# Varying a nanobody against an Rrf2 family regulator

The starting design is a nanobody modelled against an Rrf2 family transcriptional regulator from Corynebacterium. It sits across a patch of helix, strand and loop that mixes acidic and hydrophobic side chains. Every structure and binding outcome here comes from prediction, with nothing measured.

Target sequence: MNLTKFSDLGLRALMHMVGSGNARTTAREVAEAINAPRTHVSKVISRLTEFGIIDATRGRGGGITLVDGAEDYSVGAIVRFLEGPSPVIDCEHPHPCPFNVNCRLQHELAQAQEAFFASLDAVAIKDITPVRPQVPHQA

Starting nanobody: QWQLVESGGGLVQAGGSLRLSCTASGFTGIFYRMGWYRQTAGNEREWVAFINIGGIKVYADSVKGRFTISRDNAKNTVYLQMNSLKPEDTAVYYCAAKARGARTTSWGQGTPVTVSS

Computed backbone of the complex, before any changes:
């Protein structure tokens, strides 16, 4: 079971923003920080704004920040939102499966997929974000 | 113009329960998220709980397990069920909502909650 690149980028963007102390930033700066294409990061930030964990402000001095309480959101809830209702296997594309295996196989894989997400439901974003080093630099 | 109206605050004994509600009268759009902050005298507002458009909930650690947030999208109303109340929960509770397309969060006027020991 693999997360899509989209979900991976979403989690990495959130981990970066939480780990940075929620300083106002931009999609470009986040993309640079997580070493990802700006267009992909912009799309995932737009989805996370729709989820309600990112707040976007337009105009001069604008940018993106995390909403209050963002670091306490469930990783499982975020991943379910970003992944959407996609099945583990696609029995219809590029061509329908000729063996009618999708009834039983698809059921068992759907159960395994749900167990994967359920294991993440109790995990908060703060639990997966590395602790930022406290380094008062005047040395 | 629409506004957020809170109700349900008051005085309650420790261990008691209250249910707050907040309604966006006259609003015809959709809120990305709705929730509650609280503020004690001399301190900054602190967030308490939020619920997003899809019904996903988040709680501050200090209230987790005791408070439950819910929303009724048809009525543009958010609720906060507060159980096992403690004197530390004494505060003015503010409704907060972010409408789709809005630049800023909308705030209610606040409803006081006092929990006596």
């Amino acid at each position: 079971m693999n997360l899509t690149k989209f979900s991976d980028l979403g989690l990495r963007a959130l981990m970066h923003m939480v780990g940075s102390g929620n300083a106002r930033t931009t999609a470009r700066e986040v993309a640079e920080a997580i070493n990802a294409p700006r267009t992909h990061v912009s799309k995932v930030i737009s989805r996370l704004t729709e989820f309600g964990i990112i707040d976007a402000t337009r105009g001069r001095g604008g940018g993106i920040t995390l909403v209050d309480g963002a670091e306490d959101y469930s990783v499982g809830a975020i991943v379910r939102f970003l992944e959407g209702p996609s099945p583990v296997i696609d029995c219809e594309h590029p061509h329908p499966c000729p063996f009618n295996v999708n009834c039983r196989l698809q059921h068992e894989l759907a159960q395994a997929q749900e167990a994967f997400f359920a294991s993440l439901d109790a995990v908060a974003i703060k639990d997966i974000t590395p602790v930022r080093p406290q380094v008062p630099h005047q040395a | 113009q629409w506004q957020l109206v809170e109700s349900g605050g008051g005085l309650v004994q420790a261990g008691g329960s209250l249910r707050l509600s907040c309604t966006a009268s006259g609003f015809t759009g959709i809120f990305y998220r709705m929730g509650w902050y609280r503020q004690t005298a001399g301190n900054e507002r602190e967030w308490v709980a939020f619920i997003n458009i899809g019904g996903i909930k988040v709680y501050a650690d200090s209230v987790k397990g005791r408070f439950t947030i819910s929303r009724d999208n048809a009525k543009n109303t958010v609720y906060l069920q507060m159980n096992s109340l403690k004197p530390e929960d004494t505060a003015v509770y503010y409704c907060a909502a972010k409408a789709r397309g809005a630049r800023t969060t909308s705030w209610g006027q606040g409803t006081p909650v006092t929990v006596s020991s």

Residues are numbered sequentially along each chain, without an antibody numbering scheme. In CDR1, Tyr32 rests on target Glu50 and Arg33 on target Val67. In CDR2, Asn52, Ile56 and Val58 together cover the target's Phe51, Asp72, Tyr73 and Ala77. CDR3 reaches target Asp55 and Arg58, while framework residues Tyr37 and Trp47 meet the loop around target Asp68.

Each variant is compared with the parent sequence, meaning the best design so far.

## K98N

Lys98 in CDR3 forms a salt bridge with target Asp55. With asparagine there, predicted affinity decreases sharply. No reliable binding pose emerges, plausibly because a shorter, neutral side chain cannot replace the charge pair.

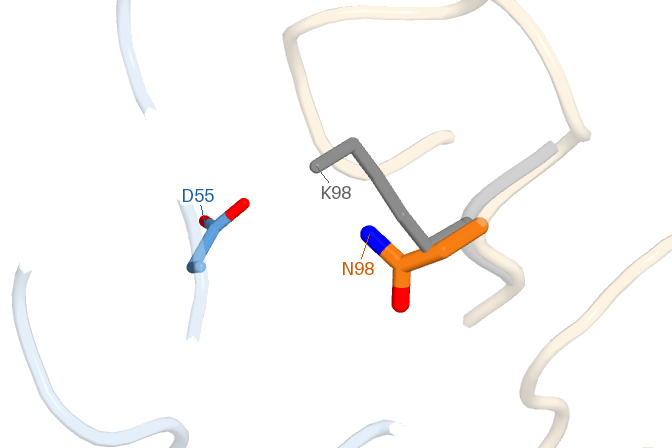
K98N overlaid on the parent's pose near target Asp55, with the old side chain gray, the new one orange and the target blue. Here and below, any dashes link polar atoms that lie close in one sampled model; the description keeps to bonds found in a majority of the models.

## Y32R, Y59W and R103K

Binder Tyr32 lies against target Glu50, Tyr59 grazes target Asp72, and Arg103 hydrogen-bonds to the backbone of target Arg58. The variant replacing all three ranks better and becomes the parent sequence.

Arg32 forms a salt bridge with target Glu50, hydrogen-bonds to the backbone of target Thr49 and touches target Gly52. Binder Arg100 also pairs with that glutamate, while Trp59 and Lys103 make no lasting contact. Positive charge should suit this acidic spot, but no single change can take the credit.

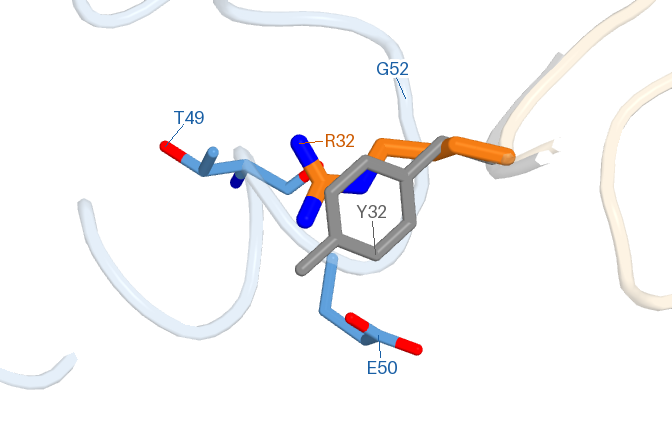
Y32R beside target Thr49, Glu50 and Gly52.

## V58L and K98I

Binder Val58 sits against target Asp72 and Tyr73, and Lys98 pairs with target Asp55. The predicted effect of these changes is strongly negative, leaving no dependable pose. Losing the positive charge is again a likely cause, though the larger leucine may contribute.

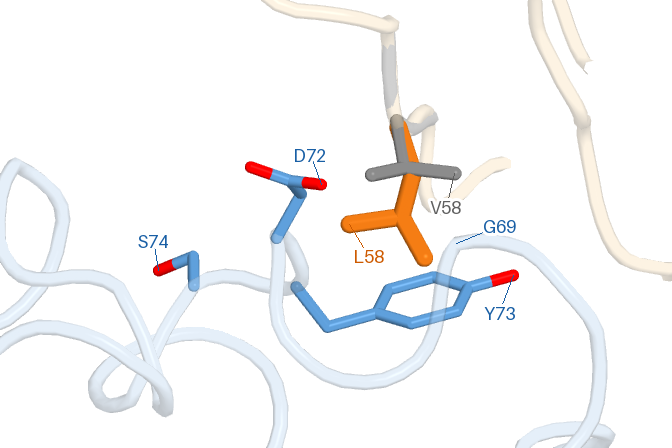
V58L overlaid on the parent's pose, with target Gly69, Asp72, Tyr73 and Ser74.

## R32I

Isoleucine replaces binder Arg32, which engages target Thr49, Glu50 and Gly52. Predicted affinity is about unchanged, and the parent sequence stays.

Ile32 only brushes the target, but binder Arg33 gains a salt bridge with target Asp55. That new pairing may offset the lost one.

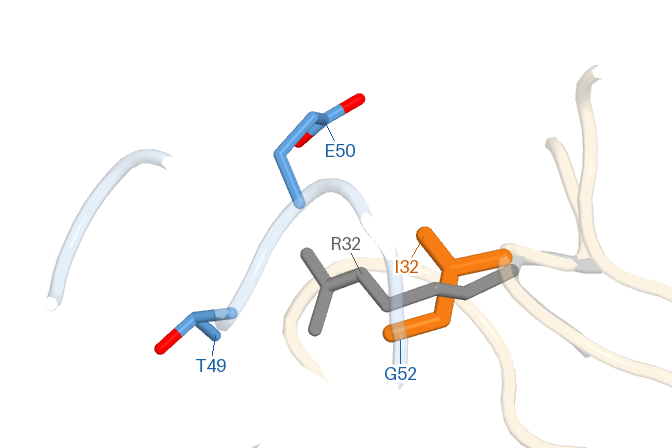
R32I near target Thr49, Glu50 and Gly52.

## R32Y, I56V and V58L

Tyrosine returns in place of Arg32, the partner of target Glu50. In CDR2, the changes shorten Ile56, which covers target Phe51, Tyr73 and Ala77, and lengthen Val58 beside target Asp72 and Tyr73.

The variant comes out far behind in the prediction and cannot be placed reliably. The starting design accommodates Tyr32, so suspicion falls mainly on the reshaped hydrophobic pair.

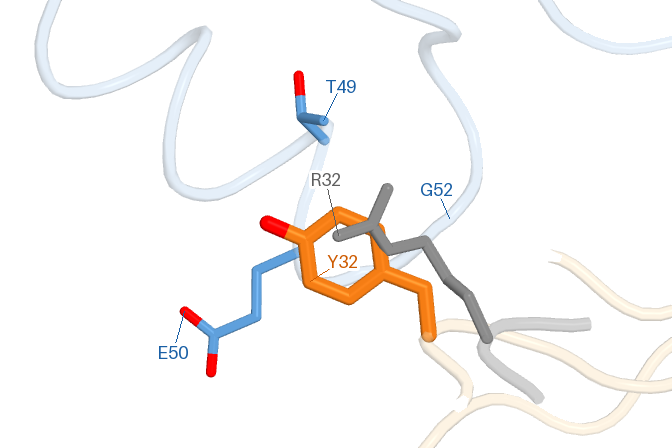
R32Y with target Thr49, Glu50 and Gly52.

## G54V

Gly54 in CDR2 has no consistent contact with the target. Valine here is expected to enhance affinity, and the change is carried forward.

The new side chain rests on target Phe81. It probably extends the hydrophobic contact of CDR2 onto a ring that glycine cannot reach.

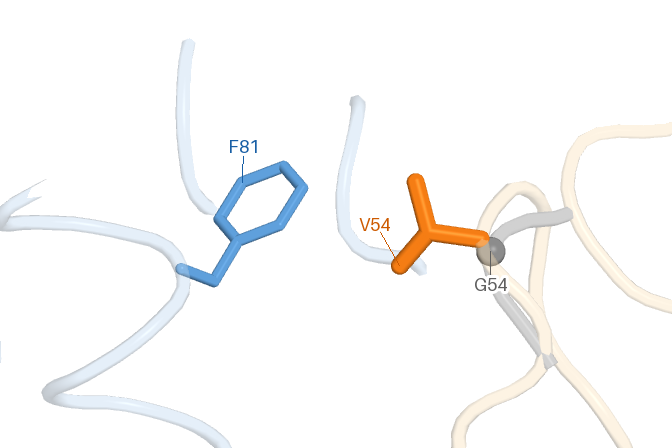
G54V next to target Phe81.

## R33N and R100N

Binder Arg33 leans on target Val67, and Arg100 pairs with target Glu50. With both changed to asparagine, the design ranks far worse and has no trustworthy pose. Losing reach and positive charge against an acidic surface is a reasonable explanation, though the two effects cannot be separated.

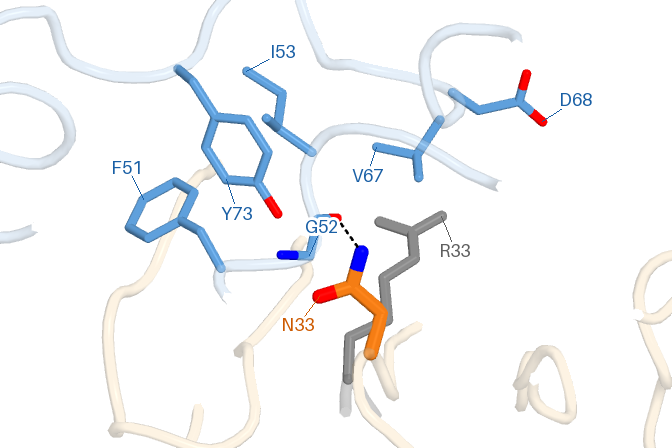
R33N among target Phe51, Gly52, Ile53, Val67, Asp68 and Tyr73.

## R32K, R33I and V58L

In the parent sequence, Arg32 pairs with target Glu50, Arg33 touches target Val67, and Val58 meets target Asp72 and Tyr73. Predicted affinity decreases steeply when all three change.

No clear pose is available to explain why. Every variant containing V58L has fared badly, but always alongside other changes that could be responsible.

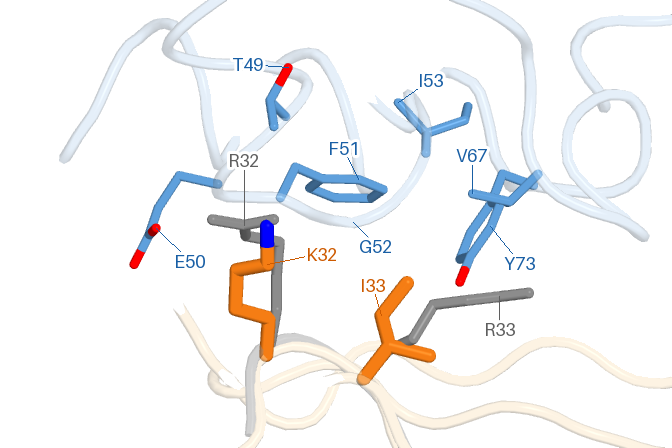
R32K and R33I overlaid on the parent's pose, near target residues including Thr49, Glu50 and Val67.

## R32K, V54M and K57W

Binder Arg32 engages target Thr49, Glu50 and Gly52, Val54 rests on target Phe81, and Lys57 skims target Tyr73. This combination is expected to reduce affinity greatly.

Lys32 keeps the charge but loses arginine's salt bridge and hydrogen bond. Met54 touches target Phe51 as well as Phe81, and Trp57 finds no steady partner. Since isoleucine is tolerated at position 32, these contacts do not readily explain so large a drop.

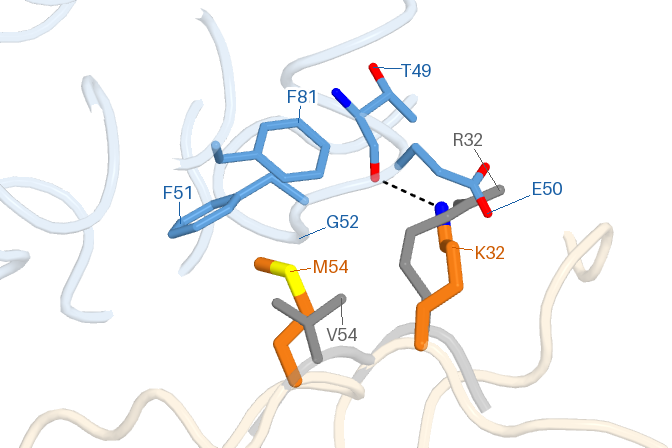
R32K and V54M with target Thr49, Glu50, Phe51, Gly52 and Phe81.

## R33W and I53K

Binder Arg33 contacts target Val67, while binder Ile53 lightly touches target Glu50. The variant ranks far worse, with no convincing pose. A rigid, bulky tryptophan may not fit where flexible arginine does, although the lysine could share the blame.

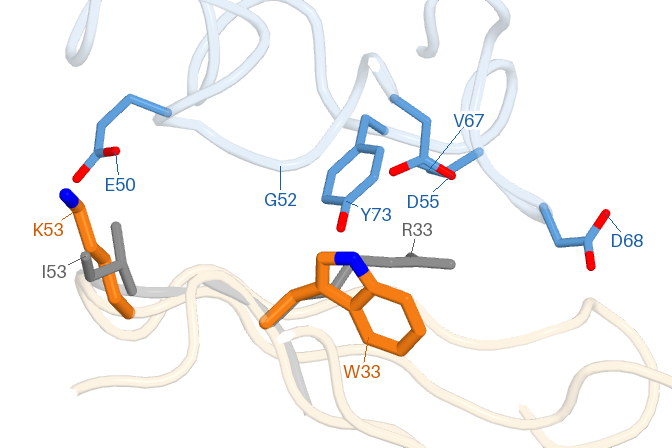
R33W and I53K overlaid on the parent's pose, near target residues including Glu50, Asp55 and Val67.

## K103D

This change reverses the charge of Lys103, a CDR3 residue with no stable target contact. The predicted effect is roughly neutral, so the parent sequence keeps lysine.

Asp103 forms a salt bridge with target Arg58. Binder Arg33 gains bonds to target Asp55 and the Gly52 backbone, and binder Phe50 meets target Val67. Losses may cancel these gains: binder Arg32 gives up its hydrogen bond to target Thr49 and its contact with Gly52, and binder Trp47 leaves target Asp72.

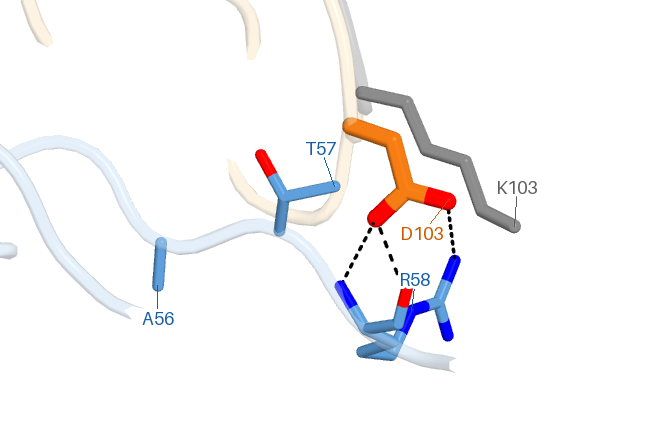
K103D beside target Ala56, Thr57 and Arg58.

## R33E and R100K

Binder Arg33, on target Val67, becomes acidic, while Arg100, paired with target Glu50, becomes lysine. The predicted effect is heavily negative, and the pose is uncertain. Glutamate would plausibly be repelled by target Asp55 and Asp68, though R100K is not tested alone.

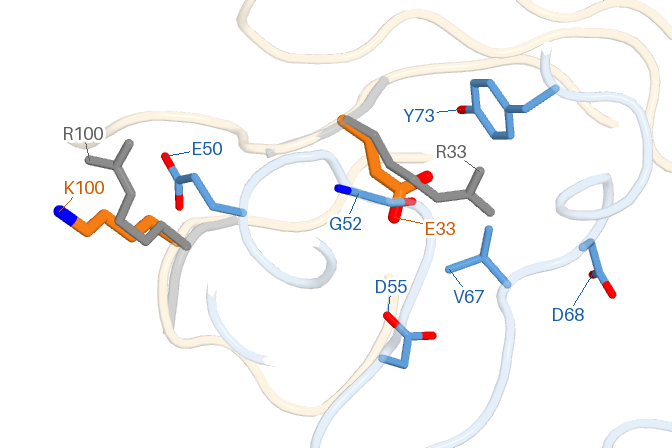
R33E and R100K overlaid on the parent's pose, near target residues including Glu50, Asp55, Val67 and Asp68.

## R32I and K103D

Two earlier changes now appear together, replacing binder Arg32 at target Glu50 and the unengaged Lys103. The pair comes out ahead in the prediction and joins the parent sequence.

Asp103 pairs with target Arg58, and Ile32 makes only glancing contacts. Binder Arg33 again bonds to target Asp55 and the Gly52 backbone, and binder Phe50 reaches target Val67. In the framework, Trp47 loses target Asp72 and Asp61 loses its salt bridge with target Lys126.

Each change alone is about neutral. Perhaps the arrangement favored by Asp103 makes poorer use of Arg32 and accommodates a compact residue more easily.

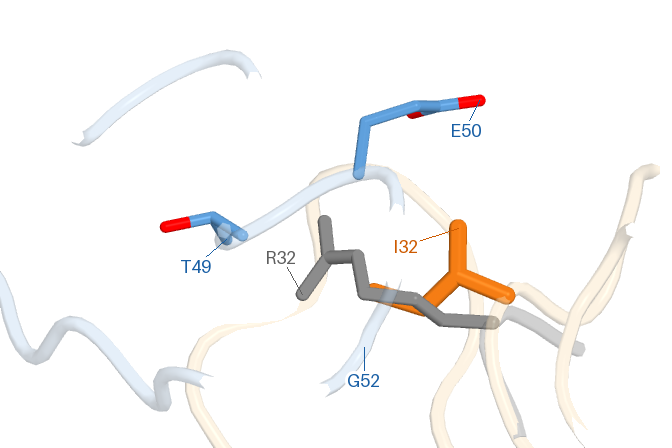
R32I alongside target Thr49, Glu50 and Gly52.

## F50W and N52S

Binder Phe50 lies on target Val67 and Asp68. Binder Asn52 rests against target Phe51 and hydrogen-bonds to its backbone. Changing both makes predicted affinity decrease sharply.

Trp50 bonds to the backbone of target Asp68, but Ser52 hardly reaches target Phe51. Binder Val54 and Ile56 also lose target Phe81 and Tyr73, respectively, which suggests that CDR2 is less well seated.

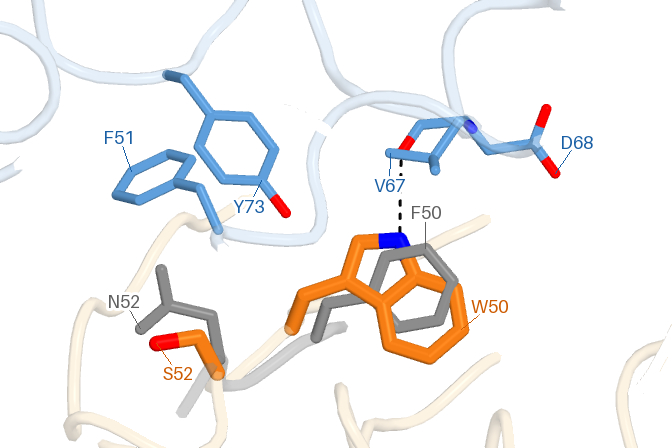
F50W and N52S with target Phe51, Val67, Asp68 and Tyr73.

## N52Y

Here the only change is to binder Asn52, the hydrogen-bond partner of the target's Phe51 backbone. The variant ranks far worse and yields no reliable pose. Tyrosine can hydrogen-bond too, but its ring is probably too large to reproduce asparagine's geometry.

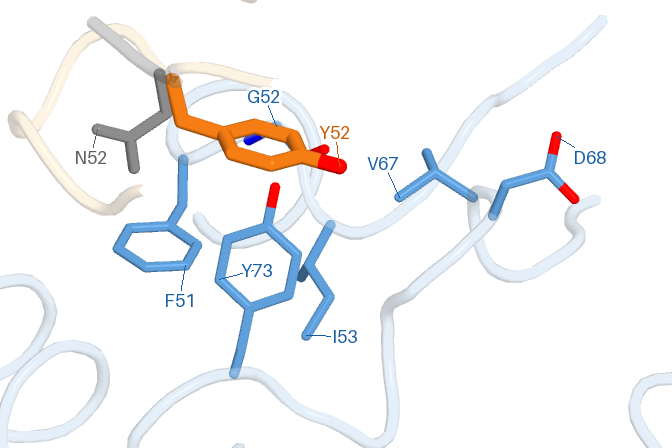
N52Y overlaid on the parent's pose, near target residues including Phe51, Gly52 and Tyr73.

## F50R and G101R

Binder Phe50 covers target Val67 and Asp68, while the backbone of binder Gly101 hydrogen-bonds to target Arg58. Arginine at both positions is expected to reduce affinity.

Arg50 still touches target Val67 and bonds to the Asp68 backbone, but Arg101 has no steady contact. The binder also loses Lys98's salt bridge, Arg33's hydrogen bond and Tyr37's packing on target Asp68. Added positive charge apparently cannot make up for disturbing these contacts.

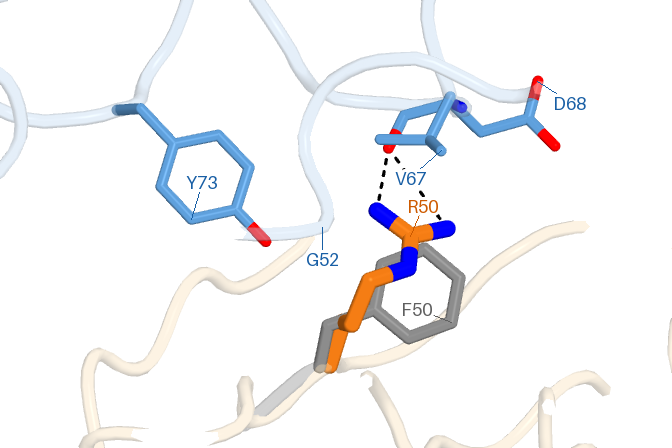
F50R near target Gly52, Val67, Asp68 and Tyr73.

## I32V

Valine trims binder Ile32, which skims the target from Thr49 to Gly52. The variant comes out about level in the prediction, and isoleucine stays. Val32 rests on target Glu50, suggesting that either branched side chain fits.

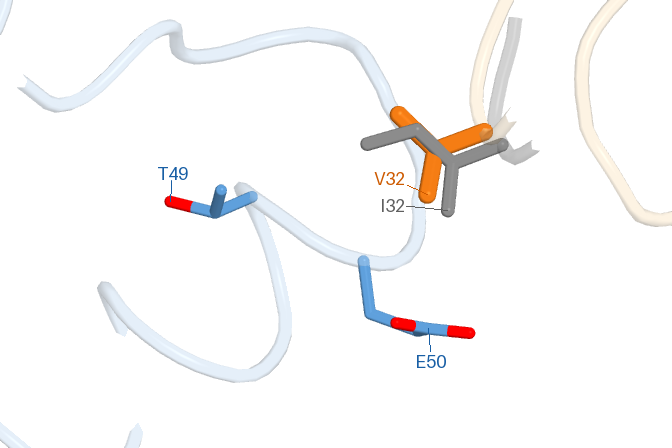
I32V beside target Thr49 and Glu50.

## N52L

Leucine is close in size to binder Asn52 but lacks the amide that bonds to the target's Phe51 backbone. The predicted effect is strongly negative.

Leu52 touches target Phe51, Gly52 and Tyr73. Binder Val54 gains target Phe51 and Asp61 regains target Lys126, while binder Phe50 and Ile56 lose target Val67 and Tyr73, respectively. Taken with the serine and tyrosine variants, this suggests that asparagine's hydrogen bond positions CDR2 in a way that packing cannot.

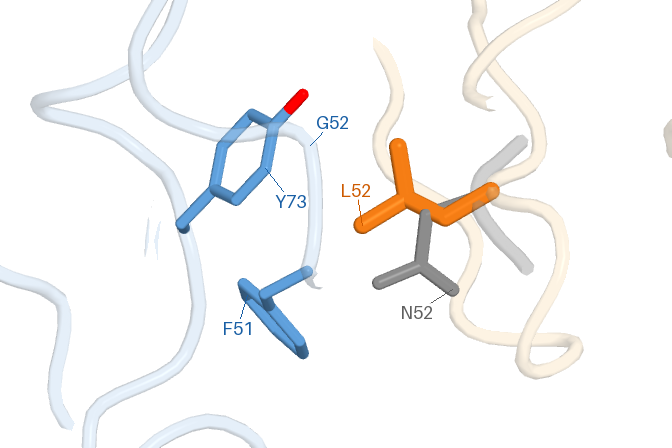
N52L with target Phe51, Gly52 and Tyr73.

## The final design: Y32I, G54V, Y59W and R103D

The best design is the variant that combines R32I and K103D, inheriting G54V and Y59W. It ranks far better than the start, and its interface is predicted with confidence.

Final nanobody: QWQLVESGGGLVQAGGSLRLSCTASGFTGIFIRMGWYRQTAGNEREWVAFINIVGIKVWADSVKGRFTISRDNAKNTVYLQMNSLKPEDTAVYYCAAKARGADTTSWGQGTPVTVSS

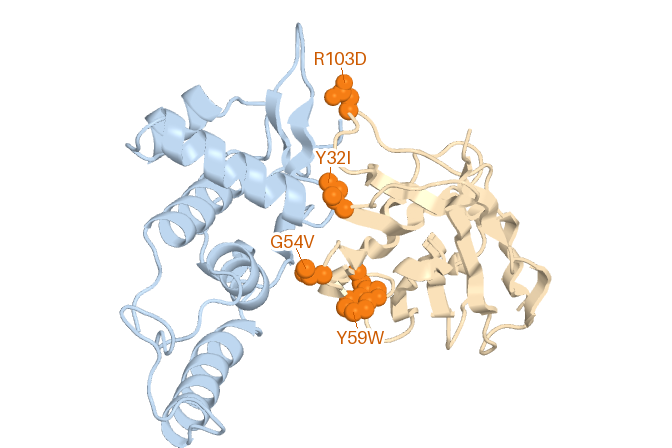
The final complex, with the target pale blue, the binder pale orange and side chains that differ from the start as orange spheres.

## What this target wants from a binder

The predictions favor charges placed opposite specific partners: binder Arg33 and Lys98 at target Asp55, Arg100 at target Glu50, and Asp103 at target Arg58. That last pairing brings a gain with Ile32, but not with Arg32. Valine serves about as well as isoleucine there.

In CDR2, they favor a small amide, Asn52, bonded to the target's Phe51 backbone and surrounded by hydrophobic side chains. Binder Phe50 covers target Val67, Val54 reaches target Phe81, and Ile56 and Val58 share target Tyr73. The framework aromatics Tyr37 and Trp47 sit at target Asp68, though neither is varied.

The predictions argue most directly against replacing binder Asn52 or neutralizing Lys98. Variants that replace Arg33 or Phe50, or enlarge Val58, also fall behind, though always with other changes present. A design is expected to do best when it adds contacts while keeping these polar anchors in place.